# Binding a Polar Strand Surface with a Nanobody

Exposed strands rich in serine, threonine and charged residues pose a chemical problem. Water already satisfies their polar groups, so a binder must repay the cost of displacing it through packing, hydrogen bonds or charge pairing. Our target, bacterial cyclic pyranopterin monophosphate synthase, presents such a surface, bordered by loops carrying acidic residues. All structures and outcomes here come from computational prediction of the interface, not from measurement.

Target sequence: MSSKDRLTHTDQAGKASMVDVSDKPVTPRTASASGSILMQTDTLAAIRDNRLKKGDVLATARIAGVMAAKRTHDLIPLCHPLALNDVQVEITEREDDNGFVVATSVRTSGKTGVEMEALTACSVALLTLYDMAKAIDRHMVMTDIKVTSKAGGASGDWSLGKK

Starting nanobody: QWQLVESGGGLVQAGGSLRLSCTASGRTSNIDIAGWYRQTAGNEREWVAFIDFFNFTNYADSVKGRFTISRDNAKNTVYLQMNSLKPEDTAVYYCARRDLSASLRREIDYWGQGTPVTVSS

Numbering is sequential along each chain and follows no antibody scheme. The nanobody starts with all its binding loops engaged: CDR1 near target T92 and V101, CDR2 across the strands carrying target E90, S105 and S149, and CDR3 near target E95 and L160. Each trial modifies the incumbent, the best design so far, and is compared with it.

## The central strands and the E95 loop of the target

Trial 1 combines F54L and S101E, and the variant's predicted binding underperforms the incumbent's. Binder F54 lies across target Q88 to E90 and A103 to S105, while binder S101 shares a backbone hydrogen bond with target E95. The variant cannot be placed reliably. Leucine may cover the strands less well, and glutamate may repel E95, but the effects cannot be separated.

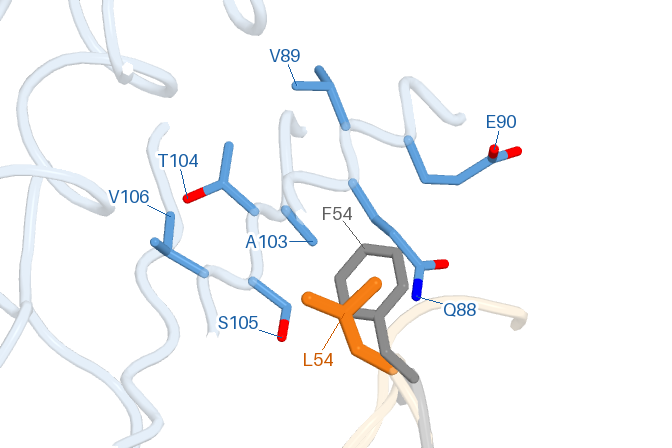
F54L laid onto the earlier pose near target Q88, E90 and S105, with the old side chain gray, the new one orange and target residues blue. The close-ups each come from a single predicted structure, whose polar contacts are dashed; only those that persist from model to model count as bonds in the text.

Given S101T, the trial 2 variant is expected to roughly equal the incumbent in binding. Threonine keeps the backbone bond to target E95 and adds packing against target T92 and V101. Elsewhere, binder R27 gains a salt bridge to E95 while binder F54 loses some packing. The changes plausibly cancel, and serine stays.

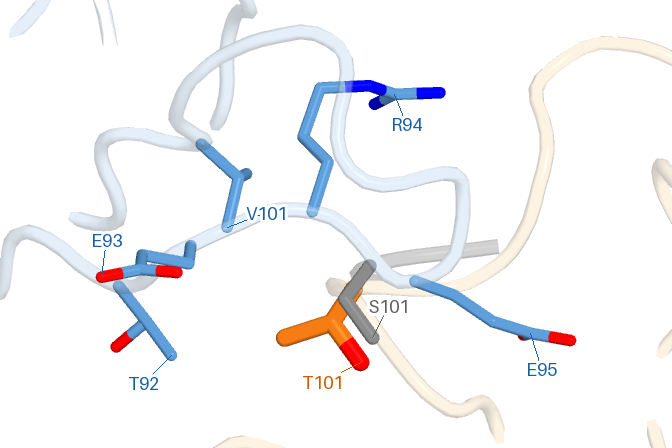
S101T beside target T92, E95 and V101.

With I31Y in trial 3, predicted affinity sinks below the incumbent's. Binder I31 rests on target T92, V101 and A103, a small patch suited to an aliphatic side chain. Tyrosine may be too bulky, although no dependable pose is available to check this.

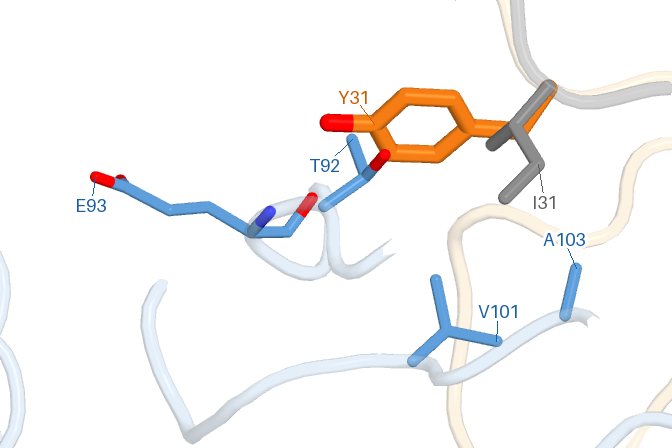
I31Y laid onto the earlier pose near target T92, V101 and A103.

## The edges of CDR3 and CDR1

Trial 4 makes R106N, and the modelled interface is likely better than the incumbent's. Neither arginine nor asparagine holds a steady target contact at this stage, so the contacts do not explain the gain. R106N is carried forward.

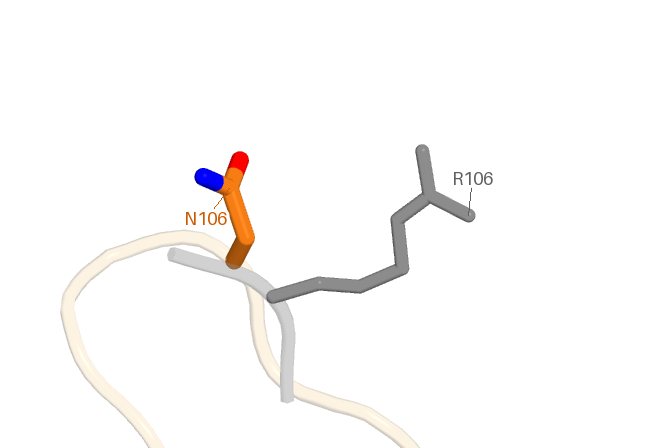
R106N, with no target residue close enough to draw.

For N30Y in trial 5, the prediction is a neutral change. Neither side chain engages the target consistently, so the added ring apparently finds little to do. The binder keeps N30.

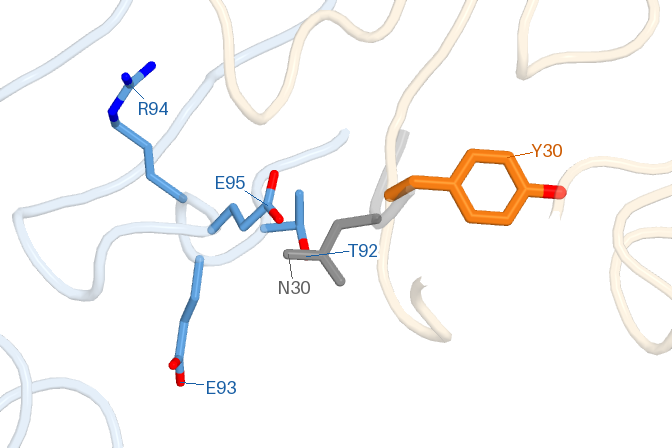
N30Y near target T92, E93, R94 and E95.

## The target's C-terminal strand and tail

Trial 6, F50V, is predicted to be affinity-reducing. Binder F50 sits against target S149, and the valine variant has no reliable placement. A short, branched side chain probably cannot span the gap that the ring fills.

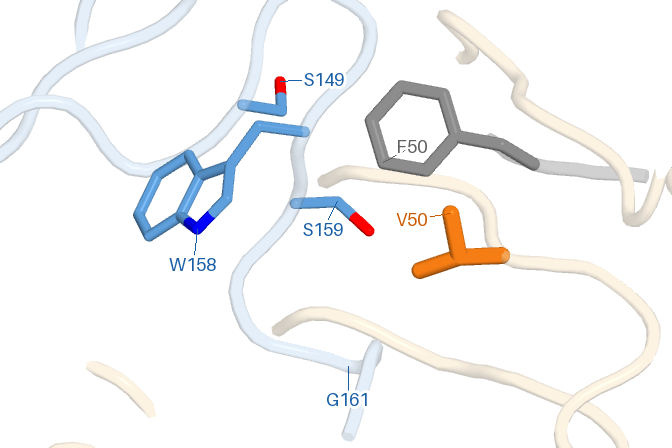
F50V near target S149, W158, S159 and G161.

In trial 7, the A34P variant's computed binding falls far behind the incumbent's. Binder A34 only grazes target L160, yet the variant yields no trustworthy pose. Proline removes a backbone NH and restricts backbone angles, so it may distort the structure supporting CDR1.

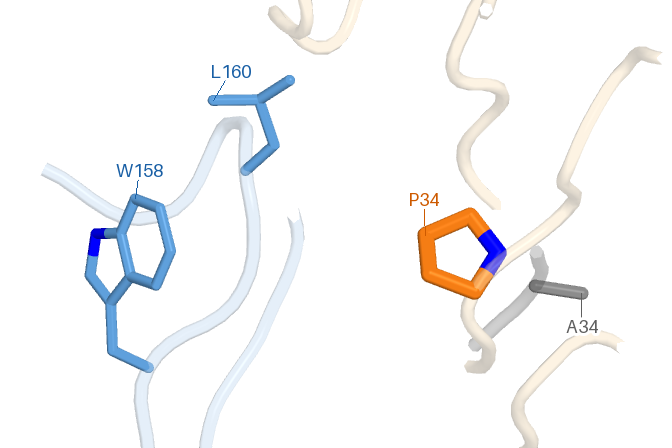
A34P near target W158 and L160.

Given R27A and N58L together, the trial 8 variant is expected to bind far less well than the incumbent. Binder R27 forms a salt bridge with target E95, and binder N58 rests against target A151. Alanine cannot pair with a charge, and leucine may fit poorly beside A151. The new pose is uncertain, and neither replacement can be blamed individually.

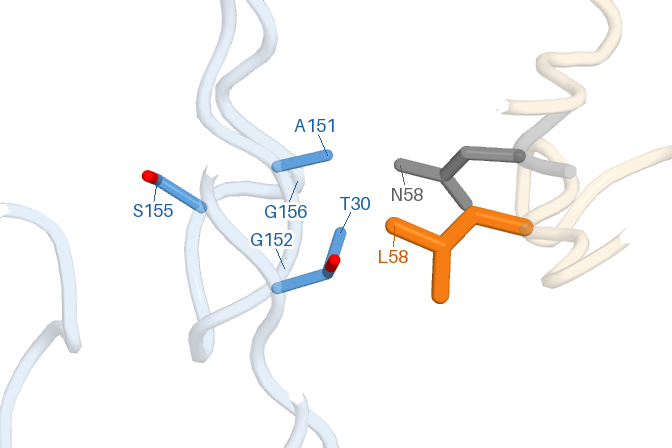
N58L near target T30, A151 and G156.

With D109F in trial 9, predicted affinity stays about level with the incumbent's. Binder D109 hydrogen-bonds to the backbone of target G161, whereas phenylalanine leans on target L160 and G161. Binder R98 also approaches the similarly charged target K146. Trading a polar bond for packing seems to yield no net benefit, and D109 remains.

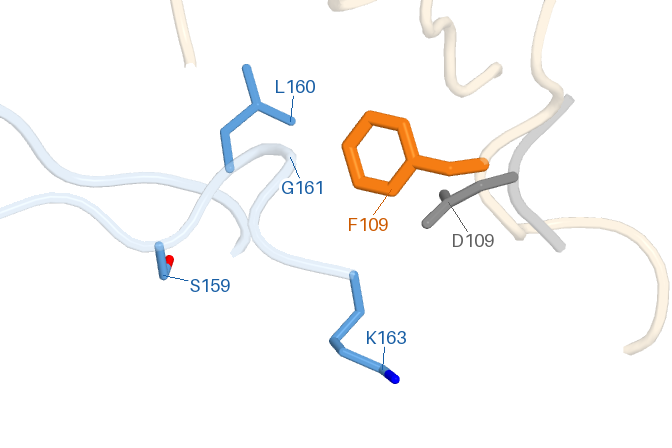
D109F beside target S159, L160 and G161.

Trial 10 makes N58G, and the computed interface likely improves on the incumbent's. Where asparagine packs against target A151, glycine only brushes A151 and target D157, and the pose shifts. D157 now hydrogen-bonds to the backbone of binder Y59 and forms a salt bridge with binder K64. Meanwhile, target K146 loses its salt bridge with binder E107 and lies near binder R98. Removing a side chain plausibly lets its neighbours reach new partners. N58G joins R106N in the incumbent.

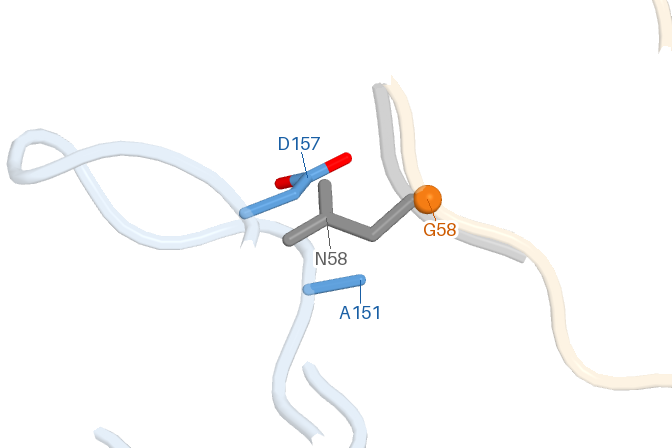
N58G near target A151 and D157, with the old binder laid onto the new pose.

For G58K in trial 11, the prediction is a large setback. Glycine sits lightly against target A151 and D157, while the lysine variant cannot be positioned with confidence. Although lysine could in principle pair with D157, its bulk probably prevents the close approach that glycine allows.

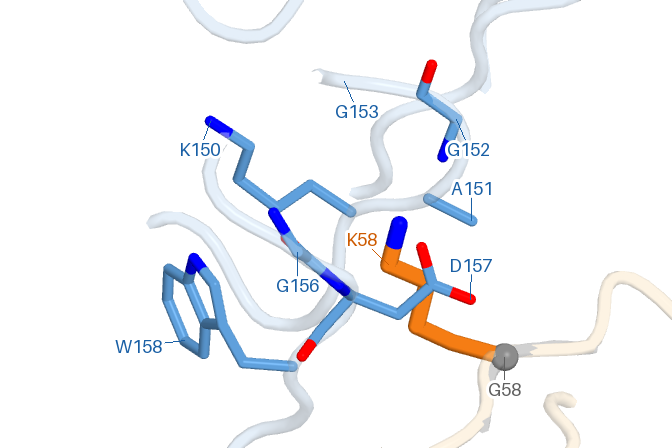
G58K laid onto the earlier pose near target A151, D157 and W158.

## The middle of CDR3

Trial 12, S103W, is predicted to be strongly affinity-reducing. Binder S103 makes only glancing contact with target R94 and D144. Light contact need not mean spare room: tryptophan may crowd the interface or reshape the loop, though no reliable pose shows which.

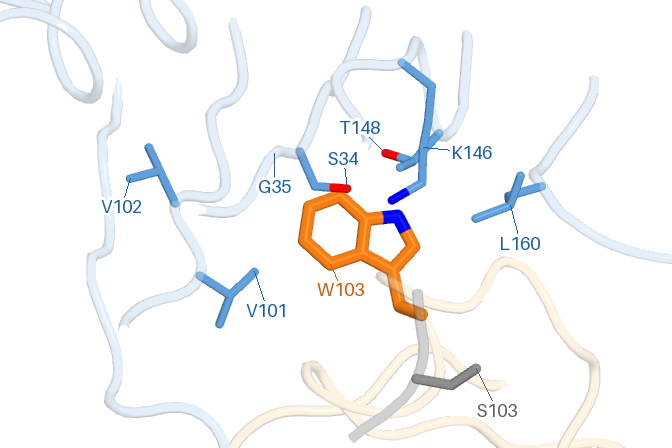
S103W laid onto the earlier pose near target S34, V101, K146 and T148.

In trial 13, the A102K variant's modelled binding parallels the incumbent's. Both side chains lie against target E95, and the variant adds a backbone hydrogen bond to target R94. No salt bridge with E95 appears, which may explain why the positive charge brings no clear benefit. The binder retains A102.

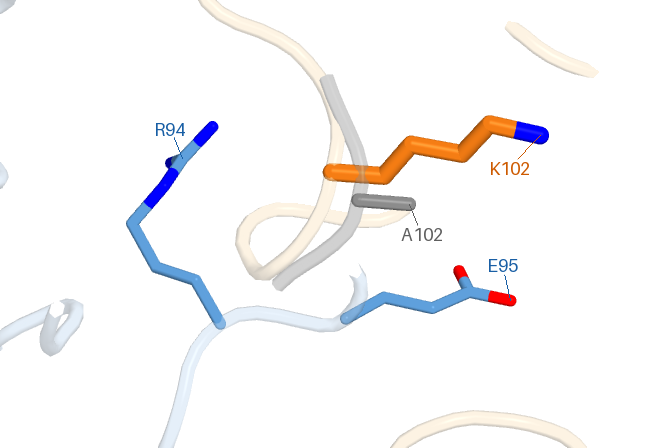
A102K beside target R94 and E95.

## CDR2 and its neighbours across the strands

Given F56N and Y59F, the trial 14 variant is expected to far surpass the incumbent in binding. Binder F56 covers target T30, S105 and R107. Asparagine keeps the T30 contact and hydrogen-bonds to target S32, S105 and R107. Binder position 59 keeps its backbone bond to target D157, which needs no tyrosine hydroxyl.

Elsewhere, binder D52 gains a hydrogen bond to target S149, and the backbone of binder F54 bonds to R107. An amide that both donates and accepts hydrogen bonds plausibly suits this polar patch better than a phenyl ring does. Neither replacement is tested alone, however, so the gain belongs to the pair, and both are carried forward.

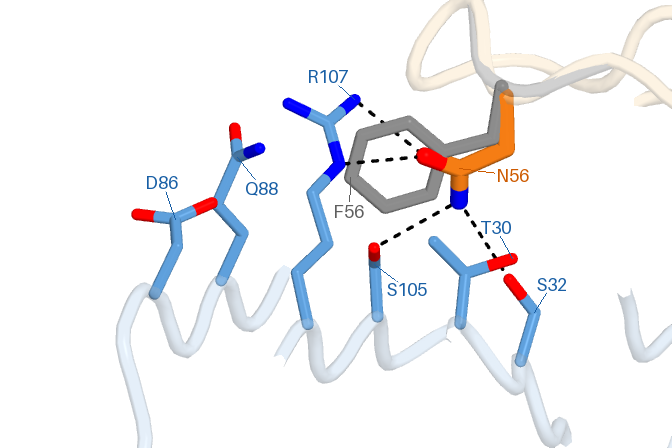
F56N among target T30, S32, S105 and R107.

With N30S in trial 15, computed affinity probably stays level with the incumbent's. Binder N30 by now touches target T92, and serine gives up that contact, suggesting that it contributes little. The replacement is not kept.

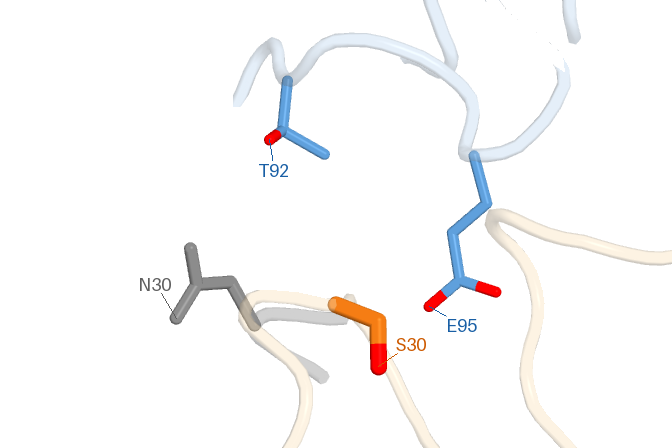
N30S near target T92 and E95.

Trial 16 pairs F54I with L104K, and the predicted interface is far worse than the incumbent's. Isoleucine still meets target Q88 and S105, but loses packing on target E90, A103 and T104 and the backbone bond to target R107. Binder L104 rests against target R94 and D144, whereas lysine brings a like charge close to R94. Binder I31 and D52 also lose contacts. Reduced coverage and repulsion may both contribute.

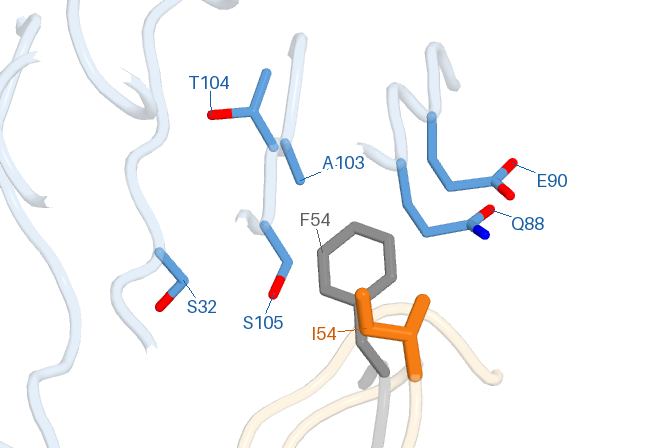
F54I near target Q88, E90, A103 and S105.

For N56Y in trial 17, the prediction is a major setback. Tyrosine covers target T30, S105 and R107, much as phenylalanine does, and hydrogen-bonds to target D86. Asparagine's bonds disappear, as do those from binder D52 to target S32 and S149. This single replacement supports the inference that the patch prefers a compact polar group to an aromatic ring.

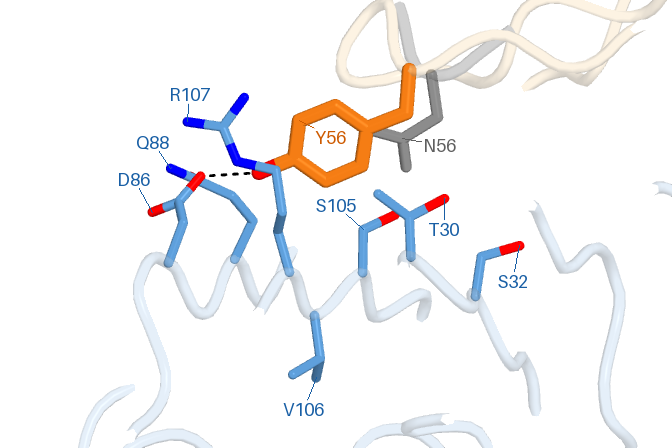
N56Y among target T30, S32, D86, S105 and R107.

Trial 18, G58D, is computed to be affinity-reducing. In place of glycine's light contacts, aspartate presses on target A151 and puts negative charge near target D157, which loses its links to binder F59 and K64. Repulsion may contribute, but asparagine and lysine also trail glycine, so size is the likelier common explanation.

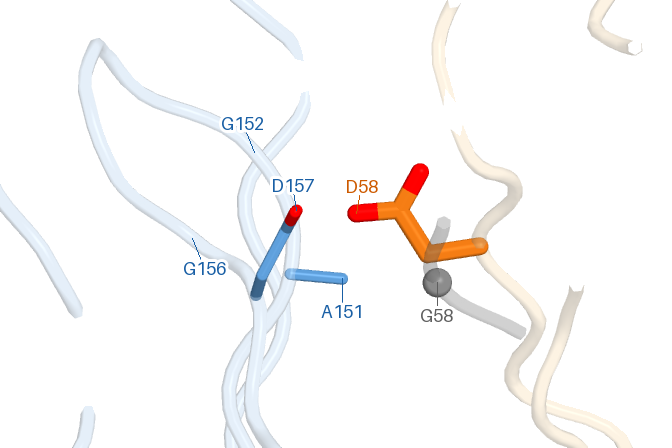
G58D beside target A151, G156 and D157.

## The interface as a whole

The best design comes from trial 14 and carries R106N, N58G, F56N and Y59F. It is predicted to bind far better than the starting nanobody, with moderate confidence in the modelled interface.

Final nanobody: QWQLVESGGGLVQAGGSLRLSCTASGRTSNIDIAGWYRQTAGNEREWVAFIDFFNNTGFADSVKGRFTISRDNAKNTVYLQMNSLKPEDTAVYYCARRDLSASLRNEIDYWGQGTPVTVSS

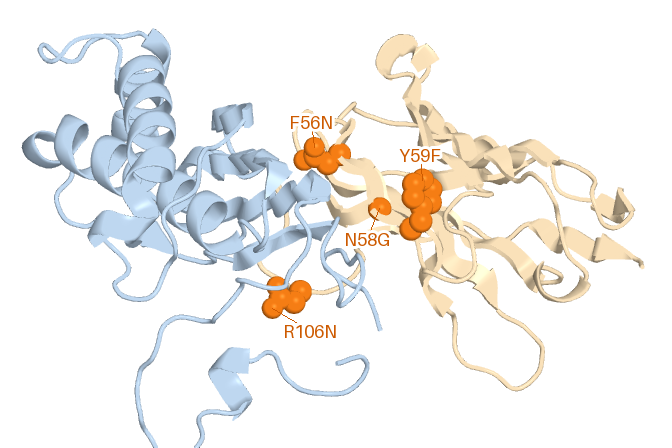
The final complex, with the target pale blue, the binder pale orange and side chains that differ from the start as orange spheres.

The predictions favor nonpolar packing alongside a compact hydrogen-bond network. For packing, they favor aromatic binder F54 across the central strands, aromatic F50 against target S149, W158 and S159, and aliphatic binder I31 against target T92 and A103, although F54 is only ever replaced alongside another residue. For the network, they favor a small amide at binder position 56 facing target S32, S105 and R107, supported by binder D52. Glycine at binder position 58 appears to let the F59 backbone and the positive K64 engage target D157. At target E95, the model retains binder R27's salt bridge and S101's backbone bond. Asparagine is favored over arginine at binder position 106, which touches target L160 in the final model, though its original gain is unexplained.

The predictions disfavor rings at binder position 56, side chains at 58, large aromatics at 31 or 103, valine at 50, proline at 34 and possibly positive charge at 104. The single replacements tried at binder positions 30, 101, 102 and 109 are tolerated without clear benefit, even when they add contacts.